Designing an antibody against a bacterial thioesterase domain

A methionine at the very start of the target, a bacterial thioesterase domain-containing protein, offers a flexible, greasy side chain beside a surface of strands and loops. Our binder is an antibody Fv, numbered sequentially along each chain. Every structure and outcome here is a computed prediction, and none comes from an assay.

Target: MWETRIYYGDTDAGGVIYYANYLRYFEKSWFEYLAARGLSLVDWEKQGIYFIIKRVEVDYISPARYGEIIQVQTDVAQVTRASFTFHHRVILKDSGRLIAEGKNQMVCITVEGKLRRFPPEFLGRLQERGE

Starting design: VH: EVQLVESGPSLVKPSQTLSLTCSVTGDSVTSGYWNWIRKFPGNKLEFMGYISSSGNTFYKPSLKSRISITRDTSKNQYFLQLNSVTAEDTATYYCARAGSTEEGGAGTMAYWGQGTSVTVSS VL: DIQMTQTTSSLSASLGDGITISCRASQDIRKYLNWYQQKPDGTVKLLIYYANKLQSGVPSRFSGSGSGTDYSLTISNLEQEDIATYFCQQSLHTSFTFGGGTKLEIK

Predicted structure:
């Protein structure tokens, strides 16, 4: 789980989080999810194995404003040899109110850009009890 | 199999701090979400808060000024501290682990301890 | 906070019967609804999550349904071991709240 305070630069003219910034919050959160399991995308890239986000879905439930603190909870689901999905929940720390939900579908590719199966070691660590 | 066991005093005087320990086996407190829930006389359940795998906490707003949840990763334990208790804090206290993604995730209490009874009285 | 209401505080039924326990939320909870069983000895188990998904190890005679504000737990073919109190809980907001419980007795 990852958290941050909302600053002016995160907000739109209406004083709420600009809708596109949720994608950046999701990226930071799934990066931390992988890091907690010893998974470094840079290290895998050195082996010619690349990971990309193929699909993103976001549901905007309620606003969050400048000065508030959000927490981003991330889990994995729908794990196959070809893809898996990060599920994110964005909540207000003070109240627990749900702000947004998101999904990031991740796939694995070769240096030539061709789809491939995830390495078994990667999937093994991804699904460790650190979930 | 994950197992959780609550321990601590059964009697606490008003205005003191209630301190409880959850001892965890079969899983690490550095993974998942670790909750505290209490059941009042009359069978009402109240979620109190959690500590996440990253050490970040969430506290129920009504308790926020009095509650602290911490952990000791070397002993595989996590803790509840509730300050300035009154008779209204008399309850059975439970620790619980949230479910994995396949068990409904952070919003579930998939594995519960047995509970420990705490009375707040003079 | 989202209030969770179980209007039936106790039920009595016979072995082999089916029963339905109701739970209502004070607002739409988008199927973020869980069911728990607390046995007389005090042990608590998660039965159902996300309104209708069965927790591992829970018998298939348990099922959940509902959406919006109205949710139900159905237990078919009641067995002696089903004597317990059943609680619903919302997880839409992380300030989780529980229903008041429904006690099931088998005559």
């Amino acid at each position: 789980m990852w958290e941050t305070r909302i600053y002016y630069g995160d907000t739109d003219a209406g004083g709420v989080i600009y809708y596109a910034n949720y994608l950046r919050y999701f990226e930071k959160s799934w990066f931390e999810y992988l890091a907690a399991r010893g998974l470094s995308l840079v290290d895998w890239e050195k082996q010619g194995i690349y990971f990309i986000i193929k699909r993103v879905e976001v549901d905007y439930i309620s606003p969050a404003r400048y000065g508030e603190i959000i927490q981003v909870q991330t889990d994995v689901a729908q794990v196959t040899r070809a893809s898996f999905t990060f599920h994110h929940r964005v909540i207000l720390k003070d109240s627990g109110r749900l702000i947004a939900e998101g999904k990031n579908q991740m796939v694995c590719i070769t240096v030539e850009g061709k789809l491939r199966r995830f390495p078994p070691e990667f999937l093994g660590r991804l699904q460790e009890r650190g979930e | 199999e994950v197992q959780l066991v609550e321990s601590g005093p059964s009697l606490v005087k008003p205005s003191q701090t209630l301190s409880l320990t959850c001892s965890v086996t079969g899983d690490s407190v550095t993974s998942g979400y670790w909750n505290w829930i209490r059941k009042f006389p009359g069978n009402k359940l109240e979620f109190m808060g959690y500590i996440s795998s990253s050490g970040n906490t969430f506290y129920k707003p009504s308790l926020k000024s009095r509650i602290s949840i911490t952990r000791d990763t070397s002993k595989n334990q996590y803790f509840l501290q509730l300050n300035s208790v009154t008779a209204e804090d008399t309850a059975t206290y439970y620790c619980a682990r949230a479910g994995s993604t396949e068990e409904g995730g952070a919003g579930t209490m998939a594995y519960w301890g047995q509970g420990t009874s705490v009375t707040v009285s003079s | 906070d989202i209030q969770m209401t179980q209007t039936t505080s106790s039920l009595s039924a016979s072995l082999g019967d089916g029963i339905t326990i109701s739970c209502r939320a004070s607002q739409d909870i988008r199927k973020y609804l869980n069911w728990y069983q607390q046995k007389p000895d005090g042990t608590v188990k998660l039965l159902i999550y996300y309104a209708n998904k069965l927790q591992s190890g829970v018998p298939s005679r348990f099922s959940g349904s509902g959406s919006g504000t109205d949710y139900s737990l159905t237990i078919s073919n009641l067995e002696q071991e089903d004597i317990a109190t059943y609680f619903c809980q919302q997880s839409l907001h992380t300030s989780f709240t529980f229903g008041g419980g429904t006690k099931l007795e088998i005559k």

Each candidate is built on and compared with the template, the best design so far.

Problem. Rate light-chain R to K at position 30 as a change to binding.

Solution. Very harmful, most likely. In CDR-L1, R30 forms salt bridges with target D59 and E101; with lysine, no reliable pose emerges. Charge survives, so arginine's reach and broad, forked tip probably matter.

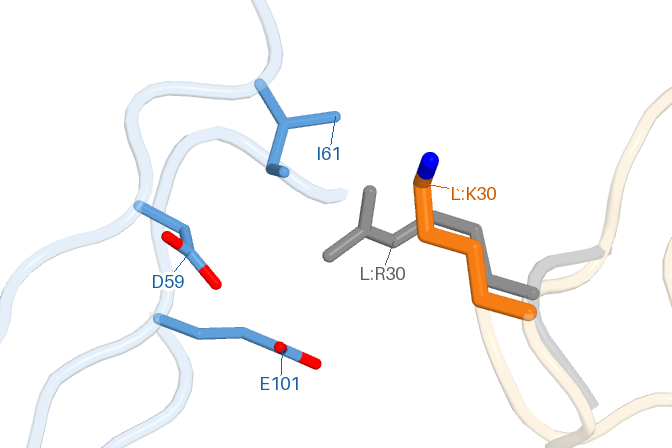
Light-chain R to K at position 30 near target D59 and E101, with the old side chain gray, the new orange and the target's residues blue. Each close-up shows one of several predicted models, with close polar atoms joined by dashes; a bond that most other predictions lack is treated as absent in the text.

Problem. With heavy-chain F to Q at position 58 and G to L at position 105, does predicted binding retain, exceed or fall short of the template's?

Solution. It falls far short. F58 in CDR-H2 rests against target K93, S95 and G96, while G105 in CDR-H3 grazes target D75. The candidate has no dependable placement, perhaps from losing the ring or crowding the loop.

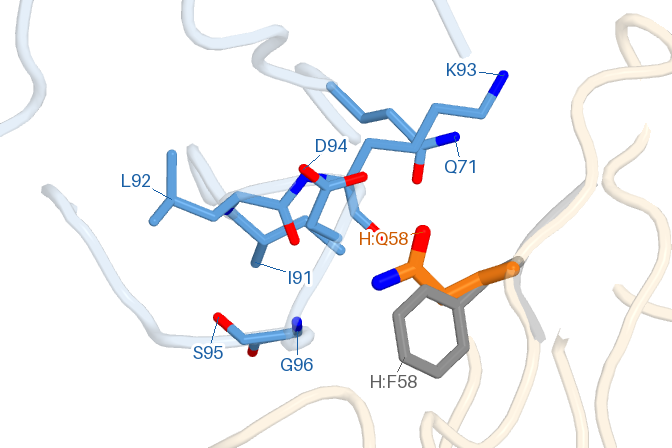
Heavy-chain F to Q at position 58 near target K93, S95 and G96.

Problem. What is your best estimate: does heavy-chain S to E at position 31 strengthen, weaken or preserve binding?

Solution. It weakens it greatly, by this estimate. S31 in CDR-H1 lies against target R129. Glutamate looks like a natural partner, yet the complex becomes uncertain, which the contacts do not explain.

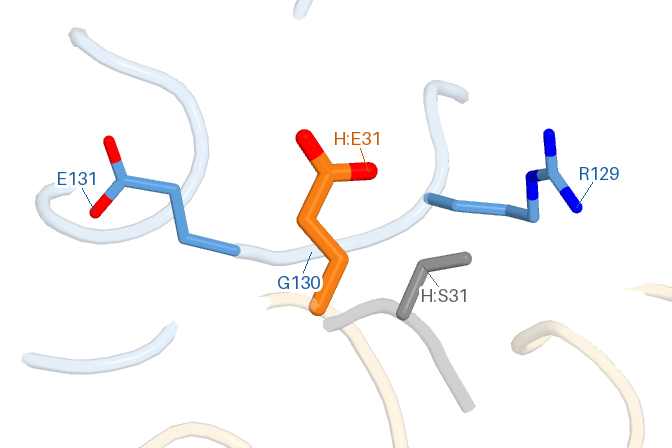
Heavy-chain S to E at position 31 near target R129 and E131.

Problem. Rate light-chain S to E at position 91.

Solution. Severely harmful, the prediction says. S91 in CDR-L3 hydrogen-bonds to target R89 through its backbone. Glutamate yields no trustworthy pose; its larger, charged side chain may disturb the loop presenting that backbone.

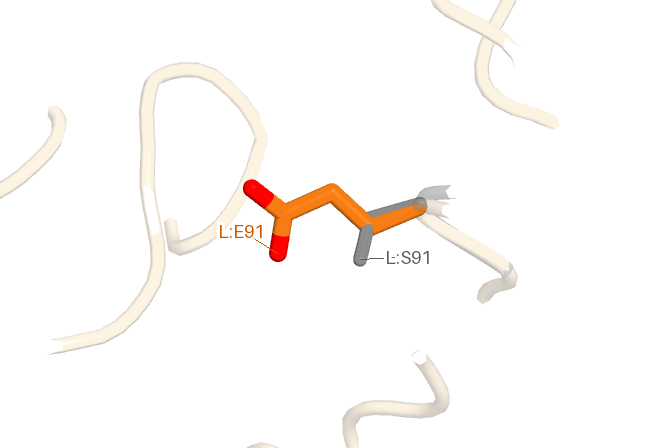
Light-chain S to E at position 91.

Problem. Determine how heavy-chain S to M at position 54 with light-chain T to G at position 94 compares with the template.

Solution. Predicted binding falls well short. Heavy-chain S54 in CDR-H2 hydrogen-bonds to target M1's backbone. Light-chain T94 in CDR-L3 contacts target I91 and pairs backbones with G96. The edits remove a hydroxyl and a packing side chain, and either could explain the unresolved pose.

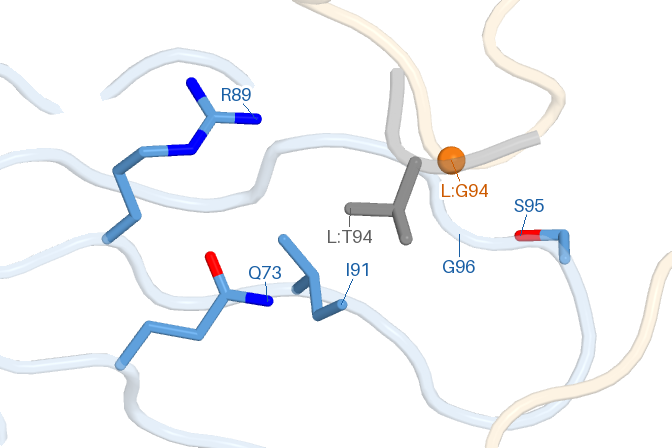
Light-chain T to G at position 94 near target I91 and G96.

Problem. Estimate the effect of heavy-chain S to R at position 54 with T to V at position 101.

Solution. Modelled binding weakens sharply, with no convincing pose. T101 in CDR-H3 touches target V76 and A77 and hydrogen-bonds to V76's backbone. Valine keeps the shape without the hydroxyl, but S54 loses its own too, so blame cannot be assigned.

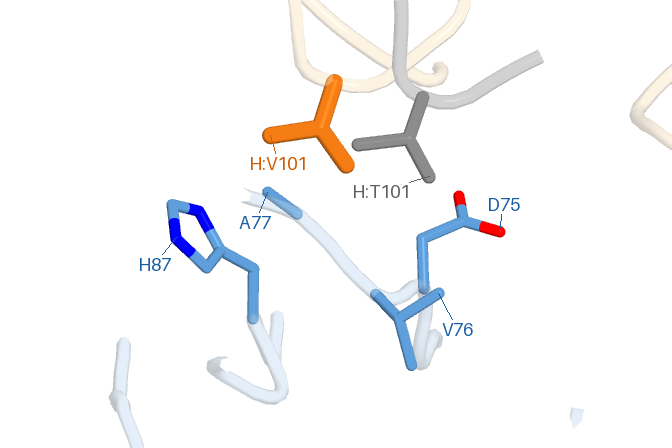
Heavy-chain T to V at position 101 near target V76 and A77.

Problem. Rate heavy-chain D to Y at position 27 with light-chain T to N at position 94.

Solution. Beneficial, most likely. In CDR-H1, Y27 keeps aspartate's contact with target R129 and adds a hydrogen bond to its backbone. Light-chain N94 preserves threonine's contacts while its amide hydrogen-bonds to target R89. Heavy-chain N56 stops packing against target M1. Either new bond may help, and both edits enter the template.

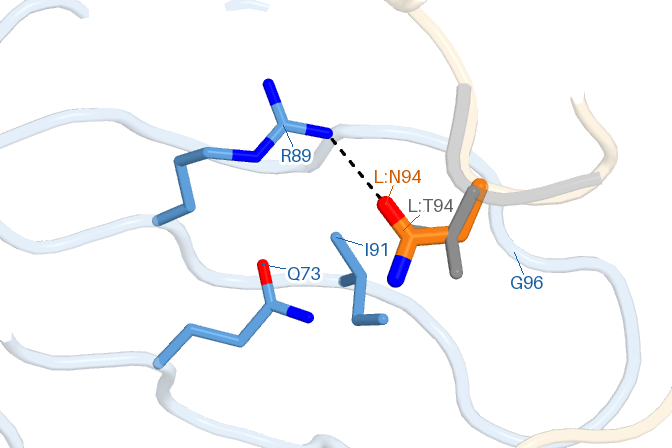
Light-chain T to N at position 94 near target R89, I91 and G96.

Problem. Does heavy-chain T to R at position 57 with light-chain L to I at position 92 retain, exceed or fall short of the template's binding?

Solution. It falls far short in the model, and the binder shifts. Heavy-chain position 57, in CDR-H2, loses its backbone hydrogen bond to target Q71. Light-chain position 92, in CDR-L3, trades its backbone bond to target R89 and packing against L98 for contact with I61 and a backbone bond to L98. Heavy-chain Y50 and S52 leave target M1 as N56 returns, and Y27 stops packing against target R129. Side-chain edits can apparently unsettle backbone contacts.

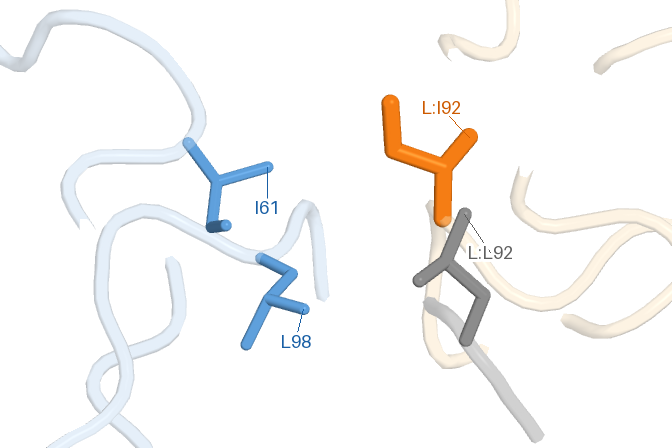
Light-chain L to I at position 92 near target I61 and L98.

Problem. What would you estimate for heavy-chain Y to E at position 27 with light-chain S to P at position 95?

Solution. Much weaker predicted binding, and no settled pose. Glutamate replaces the ring lying against target R129. Light-chain S95 only brushes target S95 and G96, but proline could constrain CDR-L3 right beside its backbone pairing.

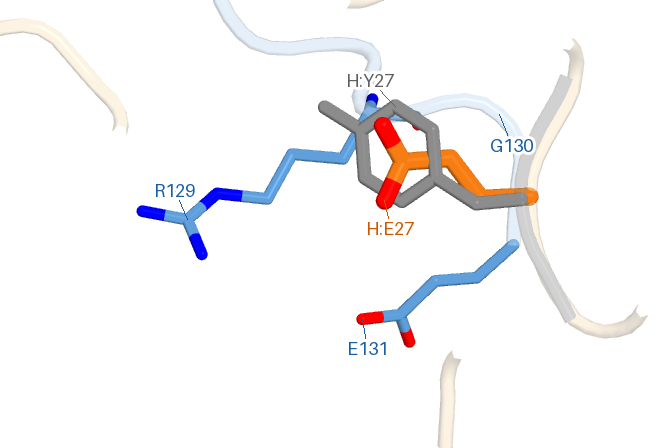
Heavy-chain Y to E at position 27 near target R129 and E131.

Problem. Rate heavy-chain Y to D at position 27 with light-chain H to V at position 93.

Solution. Very harmful, most likely. Light-chain H93 in CDR-L3 sits against target R97 and L98 and hydrogen-bonds to L98's backbone, which valine's side chain cannot do. The pose becomes doubtful. Since the starting design docks with heavy-chain D27, suspicion leans toward valine, without proof.

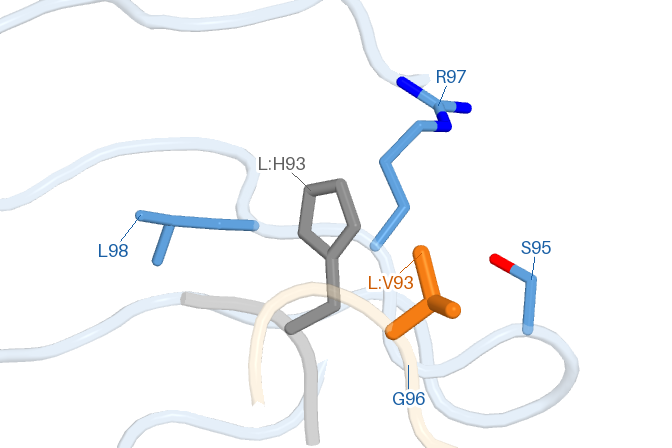
Light-chain H to V at position 93 near target R97 and L98.

Problem. Determine how light-chain N to L at position 94 compares with the template.

Solution. Its computed binding falls far short, with no credible placement. Leucine might suit target I91, but it cannot replace the amide's bond to target R89. Threonine also supports a pose, suggesting that this spot prefers a compact polar side chain.

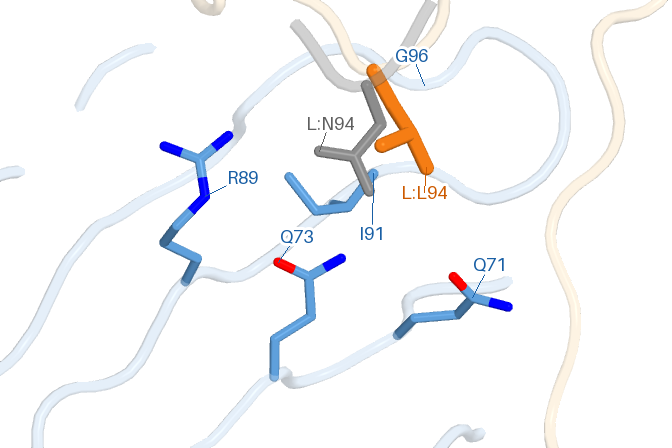
Light-chain N to L at position 94 near target R89, I91 and G96.

Problem. Does heavy-chain S to A at position 100 strengthen, weaken or preserve binding?

Solution. It strengthens it, by this estimate, and joins the template. Both residues merely skim target D75 from CDR-H3, so contacts do not explain the gain. Perhaps the hydroxyl lacks a good partner.

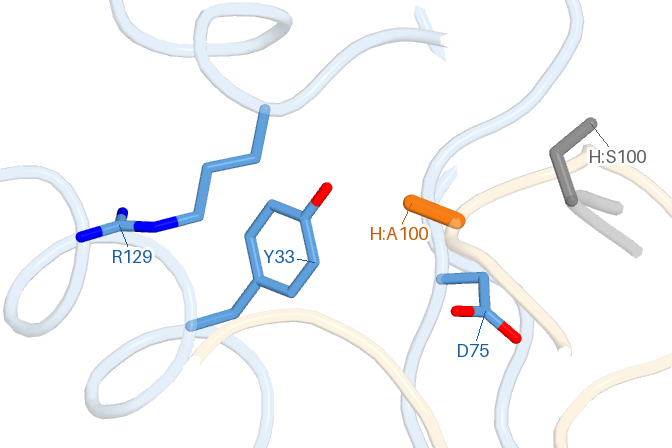
Heavy-chain S to A at position 100 near target D75 and R129.

Problem. Rate heavy-chain Y to T at position 33 with F to M at position 58.

Solution. Badly harmful, we predict. Y33 in CDR-H1 covers target M1 and Q73, and F58 lines the target's K93 to G96 loop. With both flat rings gone, no firm pose remains; either loss could be responsible.

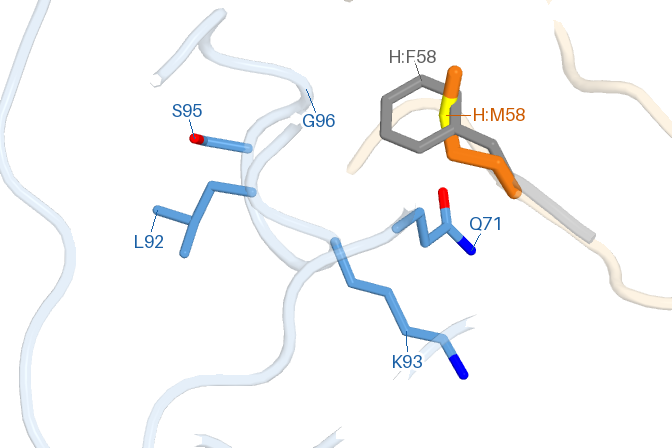
Heavy-chain F to M at position 58 near target K93, S95 and G96.

Problem. Does heavy-chain A to D at position 110 retain, exceed or fall short of the template's binding?

Solution. It is predicted to fall far short. Neither residue has a lasting target contact from this CDR-H3 position, yet the binder moves. Heavy-chain Y33 shifts its packing from target Q73 to D75, bonding there, while N56 replaces Y50 and S52 against target M1. The charge may act indirectly by reshaping the loop.

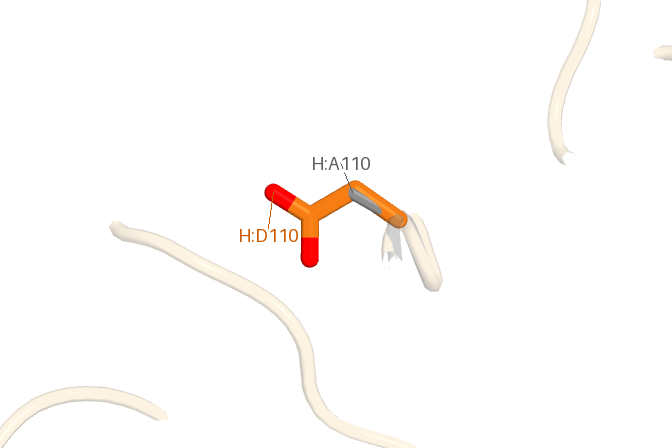
Heavy-chain A to D at position 110.

Problem. Give your best estimate for heavy-chain S to R at position 52 with light-chain Y to I at position 32.

Solution. Expected binding weakens greatly, and placement is uncertain. Heavy-chain S52 in CDR-H2 nestles against target M1, where arginine may be too bulky. Light-chain Y32 in CDR-L1 touches and hydrogen-bonds to target E101, a bond isoleucine cannot supply.

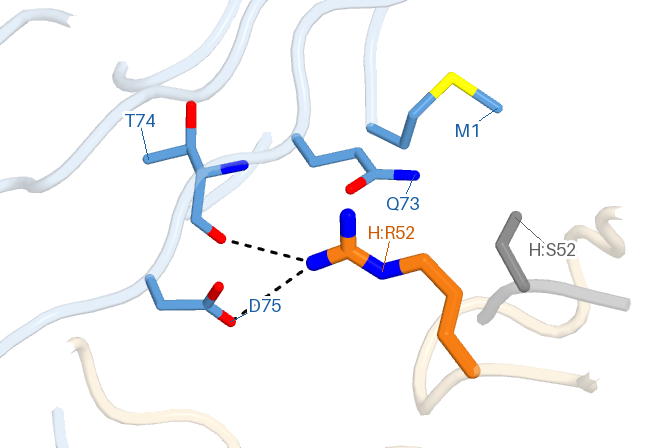
Heavy-chain S to R at position 52 near target M1 and Q73.

Problem. Rate heavy-chain Y to F at position 50.

Solution. Beneficial, most likely, and the template takes it. This CDR-H2 ring stays against target M1 but gives up its hydrogen bond to target Q73; light-chain H93 also loses its bond to target L98. Lost bonds do not explain a gain, though a nonpolar ring may suit methionine better.

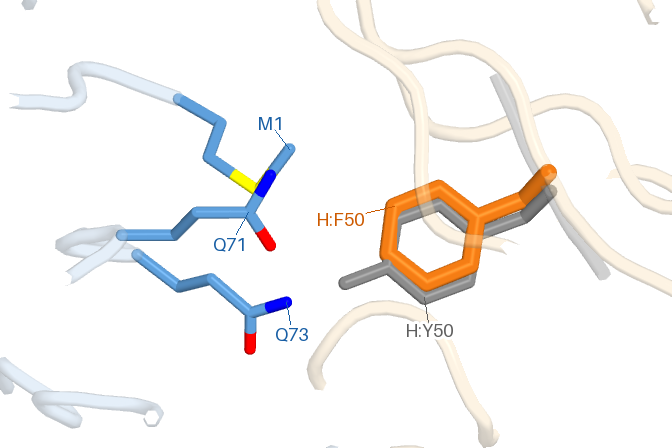
Heavy-chain Y to F at position 50 near target M1 and Q73.

Problem. Determine how heavy-chain T to H at position 57 with F to L at position 58 compares with the template.

Solution. Predicted binding falls far short, without a secure pose. T57's backbone bond to target Q71 and F58's loop contact are both at stake. Leucine stays greasy but lacks a flat face, which may matter, though histidine could equally be responsible.

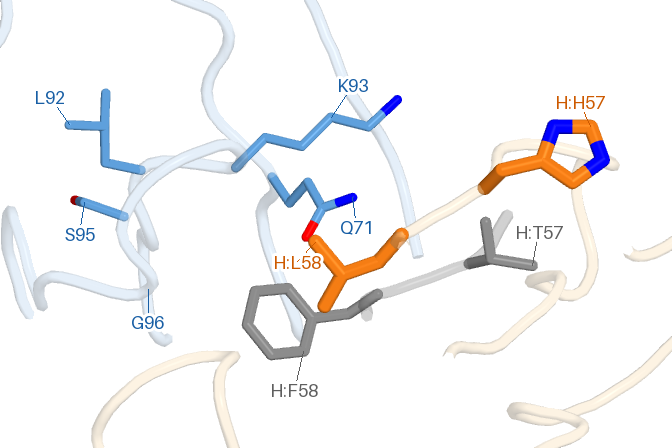
Heavy-chain T to H at position 57 and F to L at position 58 near target Q71, K93 and G96.

The best design carries heavy-chain Y27, F50 and A100 with light-chain N94. Its predicted binding is far better than the starting design's, and its interface is modelled with confidence.

Final design: VH: EVQLVESGPSLVKPSQTLSLTCSVTGYSVTSGYWNWIRKFPGNKLEFMGFISSSGNTFYKPSLKSRISITRDTSKNQYFLQLNSVTAEDTATYYCARAGATEEGGAGTMAYWGQGTSVTVSS VL: DIQMTQTTSSLSASLGDGITISCRASQDIRKYLNWYQQKPDGTVKLLIYYANKLQSGVPSRFSGSGSGTDYSLTISNLEQEDIATYFCQQSLHNSFTFGGGTKLEIK

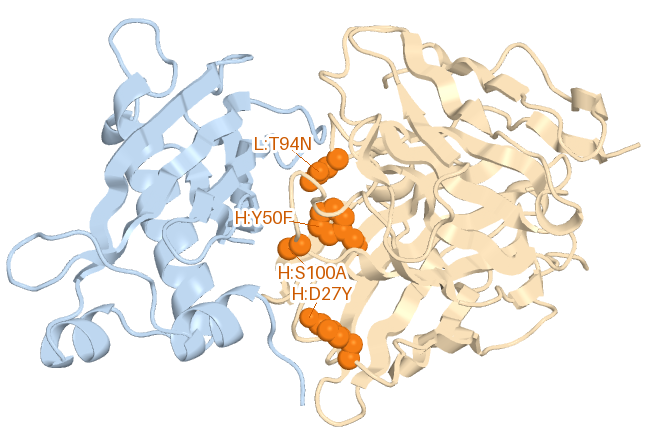
The whole final complex, with the target pale blue, the binder pale orange and side chains that differ from the start as orange spheres.

What does this target want? Around target M1, the predictions favor rings at heavy-chain 33 and 50, with phenylalanine preferred at 50, and retain small polar S52, S54 and N56. Along the target's K93 to G96 loop, they keep heavy-chain F58 and the framework salt bridge from K64 to target D94. Every replacement of F58 fares poorly, though always alongside another edit. Beside target D75, they prefer heavy-chain A100.

Against target D59 and E101, the predictions favor light-chain R30, with Y32 alongside. Light-chain 91 to 94 supply backbone bonds to target R89 and G96 and packing against I91, R97 and L98, with a compact polar residue at 94. Heavy-chain Y27 and light-chain N94 help as a pair, although their added hydrogen bonds do not appear in the final model.

The predictions discourage lysine at light-chain 30, leucine at light-chain 94, and acids at light-chain 91 or heavy-chain 31 and 110, even where a nearby target arginine makes an acid tempting.